# Substitutions in a minibinder against an Akanthomyces cell wall galactomannoprotein

The target was a cell wall galactomannoprotein from Akanthomyces.

Target sequence: MHFVQLTTSLLALATAGRAAMSSDTVVANVEEVTQLSADTNTIALKINLLNFARYAPQVGSNLAQIVATVTKYIADMSRNDKRDLVEDIDEITEGTVKAIWPKKRQAAPPFTEANQQAICDAFRGFVRVHEALLATVIGKHGLLSLMGFAGPIAAALRELEGVVDVLASGIIELVPICAQSATQDKNALDRSLRDAVDTYN

Starting binder: SFNFNDMSEEELESIFSKYMAFMEDMIENKDPEADEELHEALSVLLEMMGVDPEDMSNEEMMEYLKENYKESMKVFIQMLKEMQQ

Modelled complex:
């Protein structure tokens, strides 16, 4: 009987069967939202006197899609984390995400420093792209308001402020090696989100 | 989704009035990149009115739109509908 070989096979099966979110999945999720926001910024940058009626609806719908995508990733992170998460998940479905983040966690092993660094880099890119998008959307406020599109954009920006705050806080908990700089980046993004919300209100 | 066919004449005139004010502000700010964008937009509107914009400044084209406000609004609304197609 080969105990070592049996043990290795059980470890492989147990590892493959785990629902725990890997650092690669966290990075992929952050990068997916970042790419959607970068694409939205490209569309928003095109808006001018001759095309605003064409591109304004796309910006509005893309902002709503960003909100939906971030909301989904918050739910996925909560579902995969702890047994007690199930009781708090239903509060996310209304687009309000305050106080939904689970309070009890079974201690998962920390990510390696290399894996944390990959998340740190993805998060910094996420912050910078979203700050750029928000600056563009603020700058296009005049043209976007011409057709009464400011209302739908204002609603999406308020939702985005809520869900981005929750996602960023959850990511920072995963990356103690960059928690200080990531918190500074989150605070800067929160200010940019508030500026955008105030511009459209 | 915006549908211009559902908008009242008052709503469309309000949009046009704001568009005109936006263009006047661009003239006053004298940004070279904004000046080129403005020149293109004013030229499109004048051409839709049957006016050759060659040799006209942005200020001259803007004054023409103001002096011909009702026709300018009509071509602007047509331009908006074409943007949506």
């Amino acid at each position: 009987m080969h105990f070592v070989q049996l043990t290795t096979s059980l470890l492989a099966l147990a590892t493959a069967g785990r629902a725990a979110m890997s650092s690669d999945t966290v990075v992929a999720n952050v990068e997916e939202v970042t790419q959607l926001s970068a694409d939205t910024n490209t569309i928003a940058l095109k808006i001018n006197l001759l095309n605003f009626a064409r591109y304004a609806p796309q910006v509005g719908s893309n902002l709503a899609q960003i909100v939906a995508t971030v909301t989904k990733y918050i739910a996925d992170m909560s579902r995969n984390d702890k047994r007690d998460l199930v009781e708090d998940i239903d509060e996310i479905t209304e687009g309000t995400v305050k106080a939904i983040w689970p309070k009890k966690r079974q201690a998962a092993p920390p990510f390696t420093e290399a894996n944390q660094q990959a998340i740190c880099d993805a998060f910094r890119g996420f912050v910078r792209v979203h700050e750029a998008l928000l600056a563009t959307v603020i700058g296009k406020h005049g043209l976007l308001s011409l057709m009464g599109f400011a209302g739908p954009i204002a609603a999406a920006l308020r939702e985005l402020e809520g869900v981005v705050d929750v996602l960023a806080s959850g990511i920072i908990e995963l990356v103690p090696i960059c928690a200080q700089s990531a918190t500074q980046d989150k605070n800067a993004l929160d200010r940019s989100l508030r500026d955008a919300v105030d511009t459209y209100n | 989704s915006f549908n211009f066919n559902d908008m009242s004449e008052e709503e469309l005139e309000s949009i046009f009035s704001k568009y005109m004010a936006f263009m006047e502000d661009m003239i006053e700010n004298k940004d070279p990149e904004a000046d080129e964008e403005l020149h293109e937009a004013l030229s499109v509107l004048l051409e839709m009115m049957g006016v050759d914009p060659e040799d006209m400044s942005n200020e001259e084209m803007m004054e023409y739109l103001k002096e011909n406000y009702k026709e300018s609004m009509k071509v602007f609304i047509q331009m908006l509908k074409e943007m949506q197609q």

All structures and outcomes here were computed predictions, not laboratory measurements.

1. Ala41 to Val and Val44 to Ile, in binder helix 2, lowered predicted affinity, so the starting design remained the incumbent. As before, position 41 lay against target Leu49 and Leu50, and position 44 against Leu50. The larger, β-branched side chains found no new partners and may have crowded a close fit.

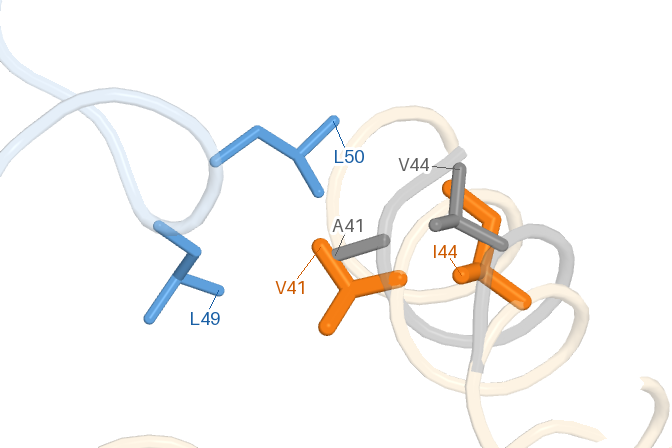
Ala41 to Val and Val44 to Ile, with old side chains in gray, new ones in orange, and target Leu49 and Leu50 in blue. Dashes in these pictures mark polar contacts in a single prediction; the text goes by what most predictions agree on, which may be fewer bonds.

2. With Glu40 to His in helix 2 and Leu80 to Lys in helix 4, predicted binding was reduced. His40 largely lost the glutamate's contact with target Leu50. Lys80 stayed against target Phe52, reached Ala53 and hydrogen-bonded to the Leu49 and Leu50 backbone, but binder Met83 lost Phe52 and Ala53. The new bonds may not have repaid the cost of placing a charge among nonpolar groups.

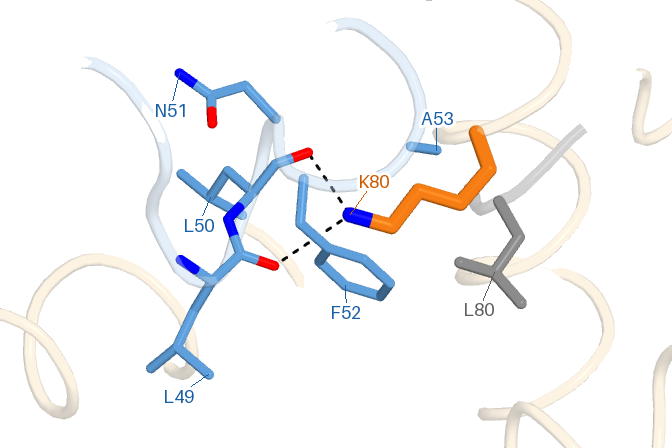
Leu80 to Lys, with target Leu49, Leu50, Phe52 and Ala53.

3. Glu37 to Phe and Val44 to Phe, both in helix 2, made predicted affinity fall sharply. Glu37 had rested against target Asn48 and Leu49 and hydrogen-bonded to the Leu49 backbone, whereas Phe37 only grazed Leu49. Position 44 still met target Leu50. One or both rigid rings may have fitted poorly on this helix face.

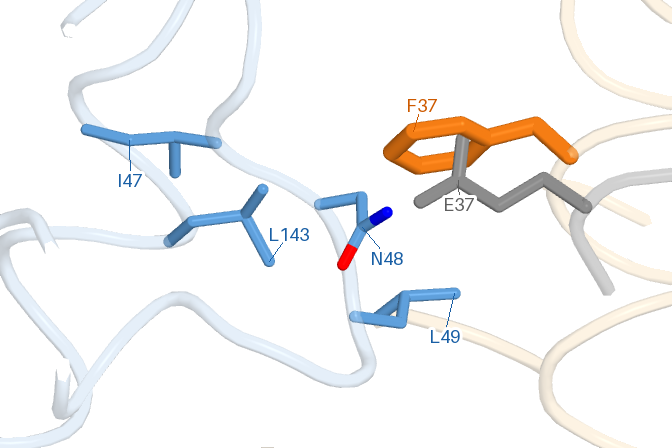
Glu37 to Phe, with target Asn48 and Leu49.

4. The candidate with Phe4 to Ser in the N-terminal loop and Tyr19 to Gln in helix 1 greatly underperformed in silico. Phe4 had contacted target Ala53 and Met147, while Tyr19 had lain against target Leu49 and Phe52 and hydrogen-bonded to the Leu49 backbone. The new complex could not be modelled reliably. Losing tyrosine's combination of aromatic packing and hydrogen bonding was a plausible cause.

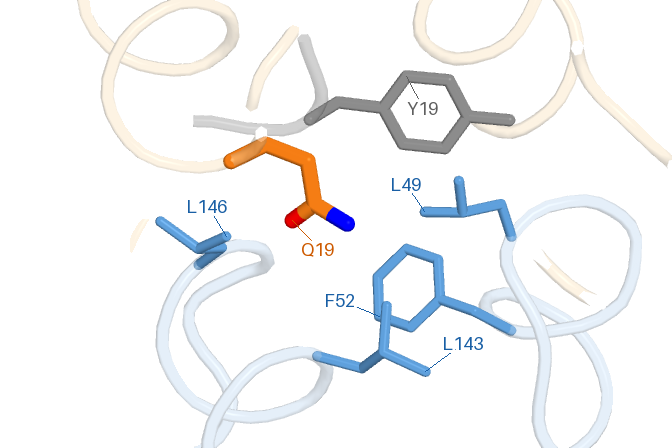
Tyr19 to Gln, with target Leu49, Phe52, Leu143 and Leu146.

5. Lys18 to Tyr and Tyr19 to Val, in helix 1, gave far lower predicted affinity. Lys18 had only brushed target Leu146, and no dependable binding arrangement emerged for the candidate. Valine has neither the ring nor the hydroxyl of Tyr19, which again suggested a need for that residue, although position 18 could have contributed.

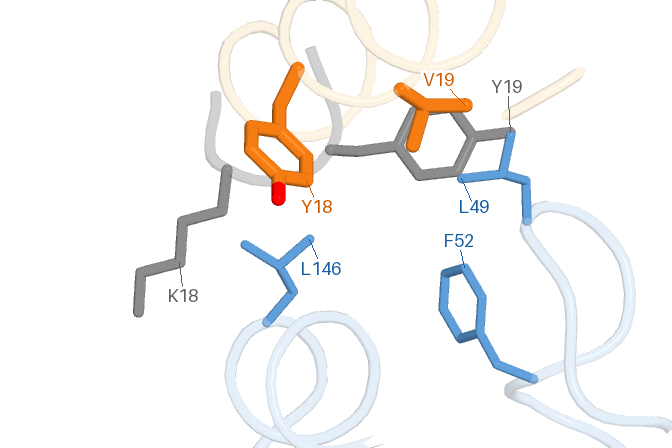
Tyr19 to Val and Lys18 to Tyr, with target Leu49, Phe52 and Leu146.

6. Lys18 to Arg with Met23 to His, also in helix 1, was predicted to be very harmful. Met23 had sat against target Leu49, and the candidate's own contacts were too uncertain to interpret. Since arginine preserved the charge at a peripheral site, replacing flexible, nonpolar methionine with a polar ring seemed the likelier cause.

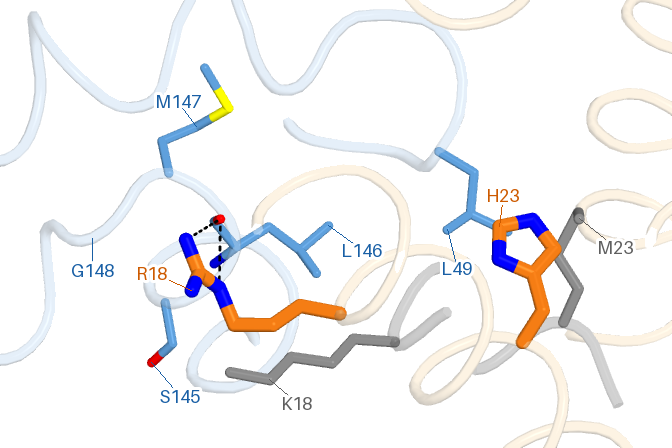
Lys18 to Arg and Met23 to His, with target Leu49 and Leu146.

7. Phe4 to Asn in the N-terminal loop and Gln84 to Glu in helix 4 left predicted binding essentially unchanged, and neither was kept. Phe4's contacts with target Ala53 and Met147 disappeared, as did Gln84's hydrogen bond to the Ala53 backbone, while binder Phe2 reached target Pro57. Both original side chains therefore appeared dispensable.

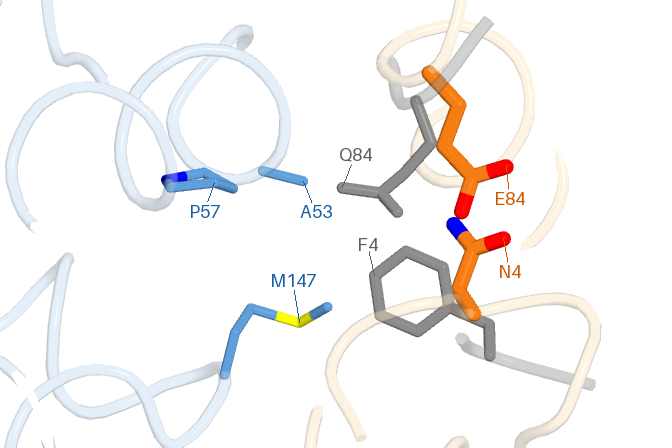
Phe4 to Asn and Gln84 to Glu, with target Ala53, Pro57 and Met147.

8. After Met23 to Tyr and Met26 to Lys in helix 1, predicted affinity fell steeply. Both methionines had helped enclose target Leu49, and the candidate could not be placed with confidence. A bulky ring, a charge or both probably disrupted this nonpolar pocket.

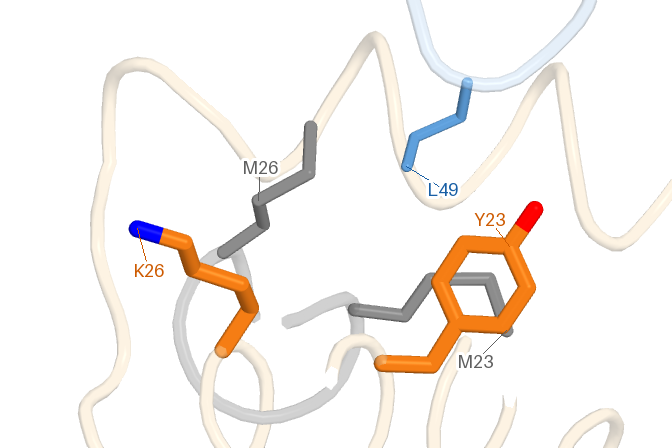
Met23 to Tyr and Met26 to Lys, with target Leu49.

9. Leu38 to Glu in helix 2 and Phe76 to Leu in helix 4 strongly reduced predicted binding. Position 38 remained at the fringe of target Leu49, but Leu76 did not maintain the phenylalanine's contact with target Phe52. Either the lost aromatic pairing or a carboxylate near Leu49 could have been responsible.

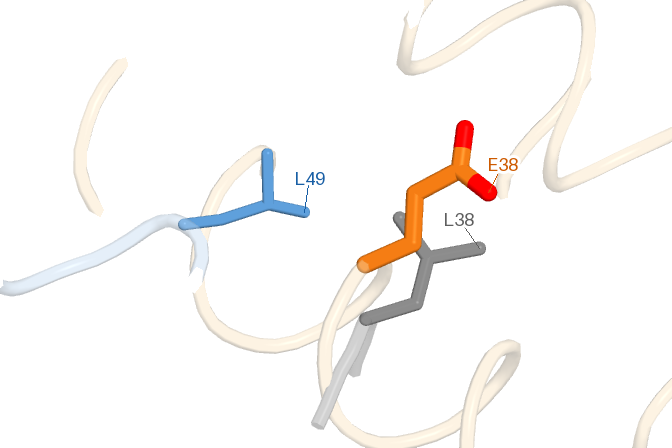
Leu38 to Glu, with target Leu49.

10. Met26 to Trp in helix 1 and Val44 to Met in helix 2 were together predicted to be harmless, but did not displace the incumbent. The contacts with target Leu49 and Leu50, respectively, persisted. Both sites evidently had room for certain larger hydrophobic residues, with methionine's flexibility perhaps easing its fit at position 44.

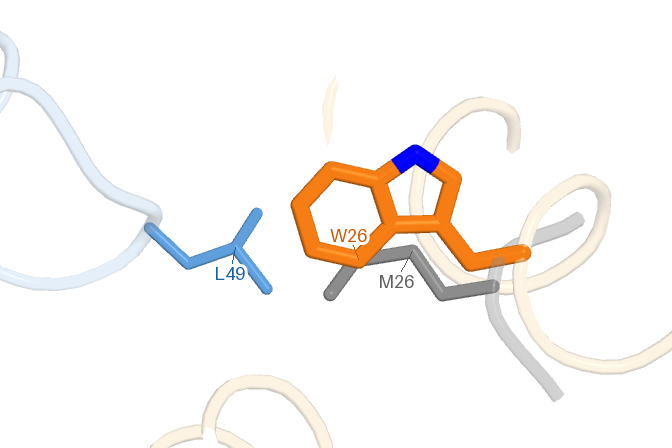
Met26 to Trp, with target Leu49.

11. With Phe2 to Met in the N-terminal loop and Leu38 to Gln in helix 2, the candidate underperformed in silico. Phe2 had covered target Met147, Gly148 and Phe149, whereas Met2 missed Gly148. Gln38, like the leucine, only skimmed target Leu49. A flat ring may have suited the exposed glycine backbone better, though added polarity at position 38 was another possible cause.

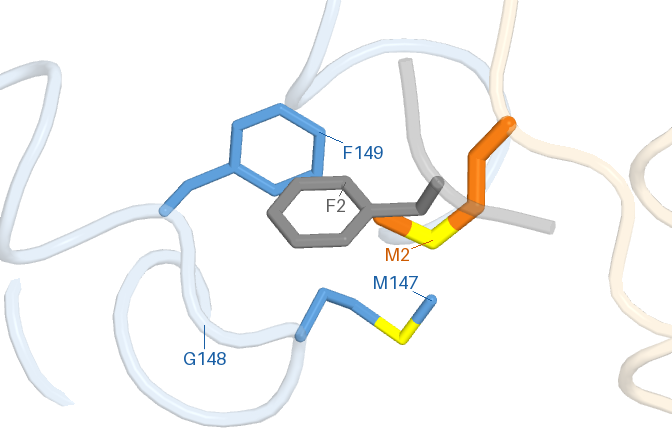
Phe2 to Met, with target Met147, Gly148 and Phe149.

12. Ile15 to Ala in helix 1 and Ala41 to Ile in helix 2 lowered predicted affinity greatly. Ile41 still met target Leu49 and Leu50, and binder Ala15, Met7 and Leu80 settled against target Met147. However, binder Met26 lost Leu49, and binder Glu37 lost both target Asn48 and its hydrogen bond to Leu49. Extra bulk at position 41 may have pushed this target loop out of place.

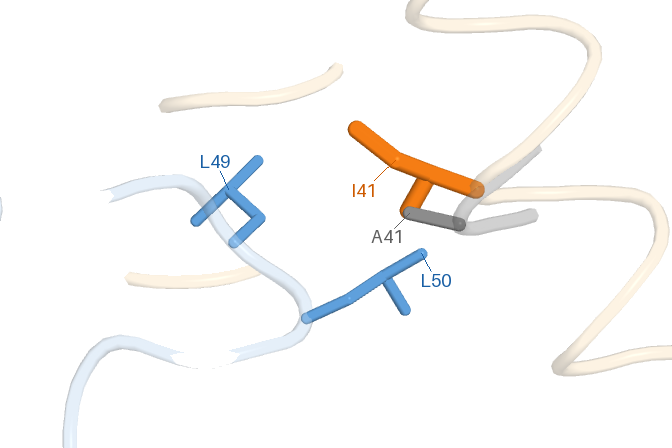
Ala41 to Ile, with target Leu49 and Leu50.

13. Lys18 to Trp and Met23 to Phe, in helix 1, left predicted binding much reduced. No trustworthy complex showed what replaced Met23's contact with target Leu49. Histidine, tyrosine and phenylalanine at position 23 had all accompanied large losses, suggesting that rings fitted poorly there, although none was tested alone.

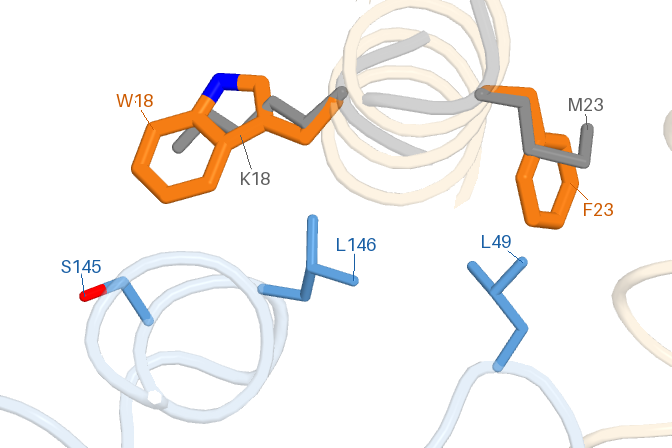
Lys18 to Trp and Met23 to Phe laid onto the incumbent's pose, with target Leu49, Ser145 and Leu146.

14. Glu40 to Phe in helix 2 and Gln84 to Met in helix 4 left predicted affinity about level and were not adopted. Phe40 kept the contact with target Leu50, and Met84 lay against target Ala53 in place of the hydrogen bond. Binder Leu38 gained target Leu49 and binder Leu80 gained target Met147, while binder Met83 lost Phe52 and Ala53. These shifts may have cancelled out.

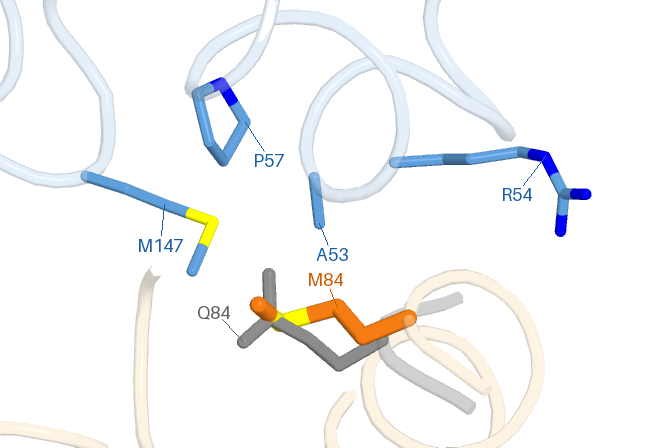
Gln84 to Met, with target Ala53, Arg54 and Pro57.

15. With Phe4 to Val in the N-terminal loop and Asp35 to Glu in helix 2, predicted affinity rose, and this candidate became the incumbent. Val4 gave up target Ala53 and only grazed Met147, while position 35 made no stable target contact before or after. The contacts did not explain the gain.

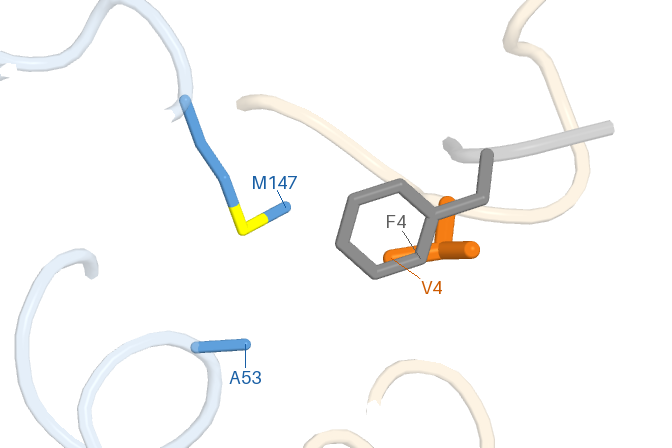
Phe4 to Val, with target Ala53 and Met147.

16. Glu37 to Asp in helix 2 and Met83 to Ala in helix 4 outperformed the new incumbent in silico, and both were carried forward. Asp37 lost target Asn48 and the hydrogen bond to Leu49, which it now scarcely reached. Ala83 shed methionine's contacts with target Leu50 through Ala53 but kept a backbone hydrogen bond to Arg54, and binder Leu38 came against Leu49. Shorter side chains may have let the helices settle better around the target loop.

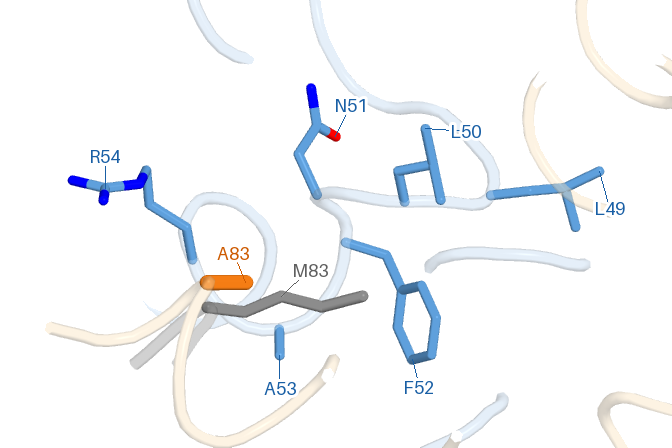
Met83 to Ala, with target Leu49 through Arg54.

17. Phe22 to Leu in helix 1 and Gln84 to Asn in helix 4 were predicted to be harmless, and the incumbent stood. Leu22 kept target Gly142 and Leu143 but lost Leu49, and Asn84 retained the hydrogen bond to the target Ala53 backbone. Binder Asp37 gained target Asn48 and a hydrogen bond to the Leu49 backbone, which may have compensated.

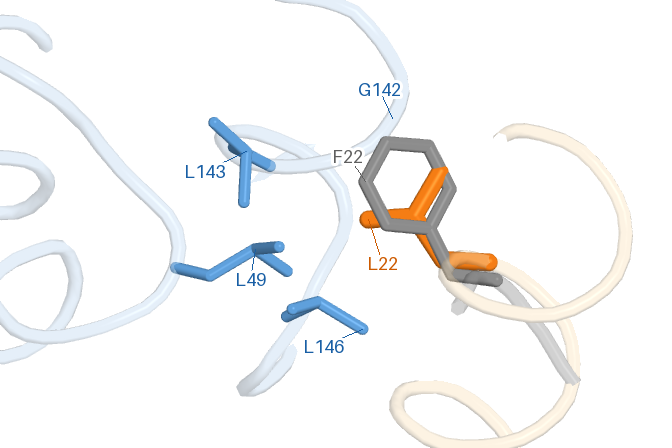
Phe22 to Leu, with target Leu49, Gly142 and Leu143.

18. After Phe22 to Met and Met26 to Phe in helix 1, predicted binding was about unchanged, so neither was kept. Met22 held target Gly142 and Leu143 and traded Leu49 for Leu146. Phe26 stayed against Leu49, and binder Asp37 again hydrogen-bonded to that residue's backbone. Both substituted sites seemed to accept varied hydrophobic shapes.

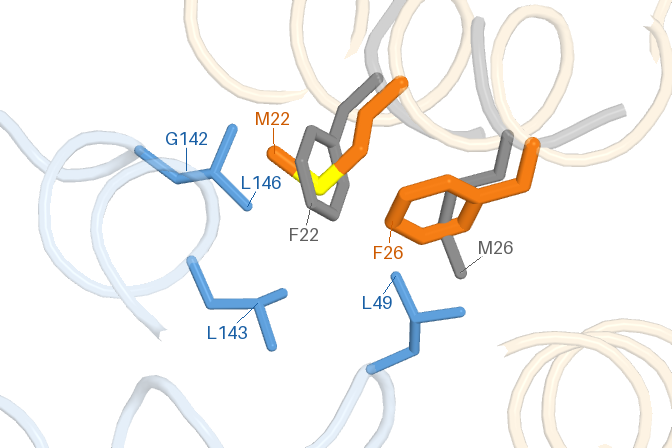
Phe22 to Met and Met26 to Phe, with target Leu49, Gly142, Leu143 and Leu146.

The best design by predicted affinity was candidate 16, which carried Phe4 to Val, Asp35 to Glu, Glu37 to Asp and Met83 to Ala.

Final binder: SFNVNDMSEEELESIFSKYMAFMEDMIENKDPEAEEDLHEALSVLLEMMGVDPEDMSNEEMMEYLKENYKESMKVFIQMLKEAQQ

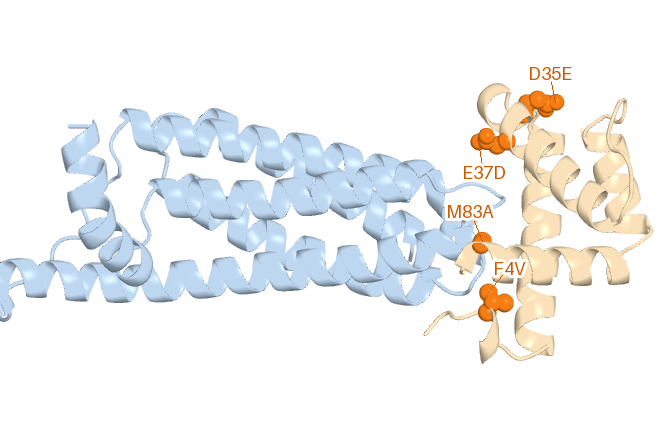
The final complex, with the target in pale blue, the binder in pale orange and side chains that differ from the start as orange spheres.

The predictions favored a hydrophobic enclosure for target Leu49, Leu50 and Phe52. Because substitutions came in pairs, the preferences of single positions remained inferences. On the binder, the core appeared to need tyrosine at 19 for packing and a hydrogen bond to the target backbone, flexible methionine at 23, small alanine at 41, and aromatic Phe76 and nonpolar Leu80 against Phe52. A ring at position 2 seemed to suit the second target patch, Met147 through Phe149.

Binder positions 22 and 26 accepted other hydrophobic residues, 44 accepted methionine, and 4 and 84 were permissive. Shorter residues at 37 and 83 were favored together despite the contacts they lost. The predictions argued against replacing Tyr19, enlarging Ala41, placing rings at 23 or at 37 and 44 together, and introducing charged or strongly polar side chains at 26, 38 or 80.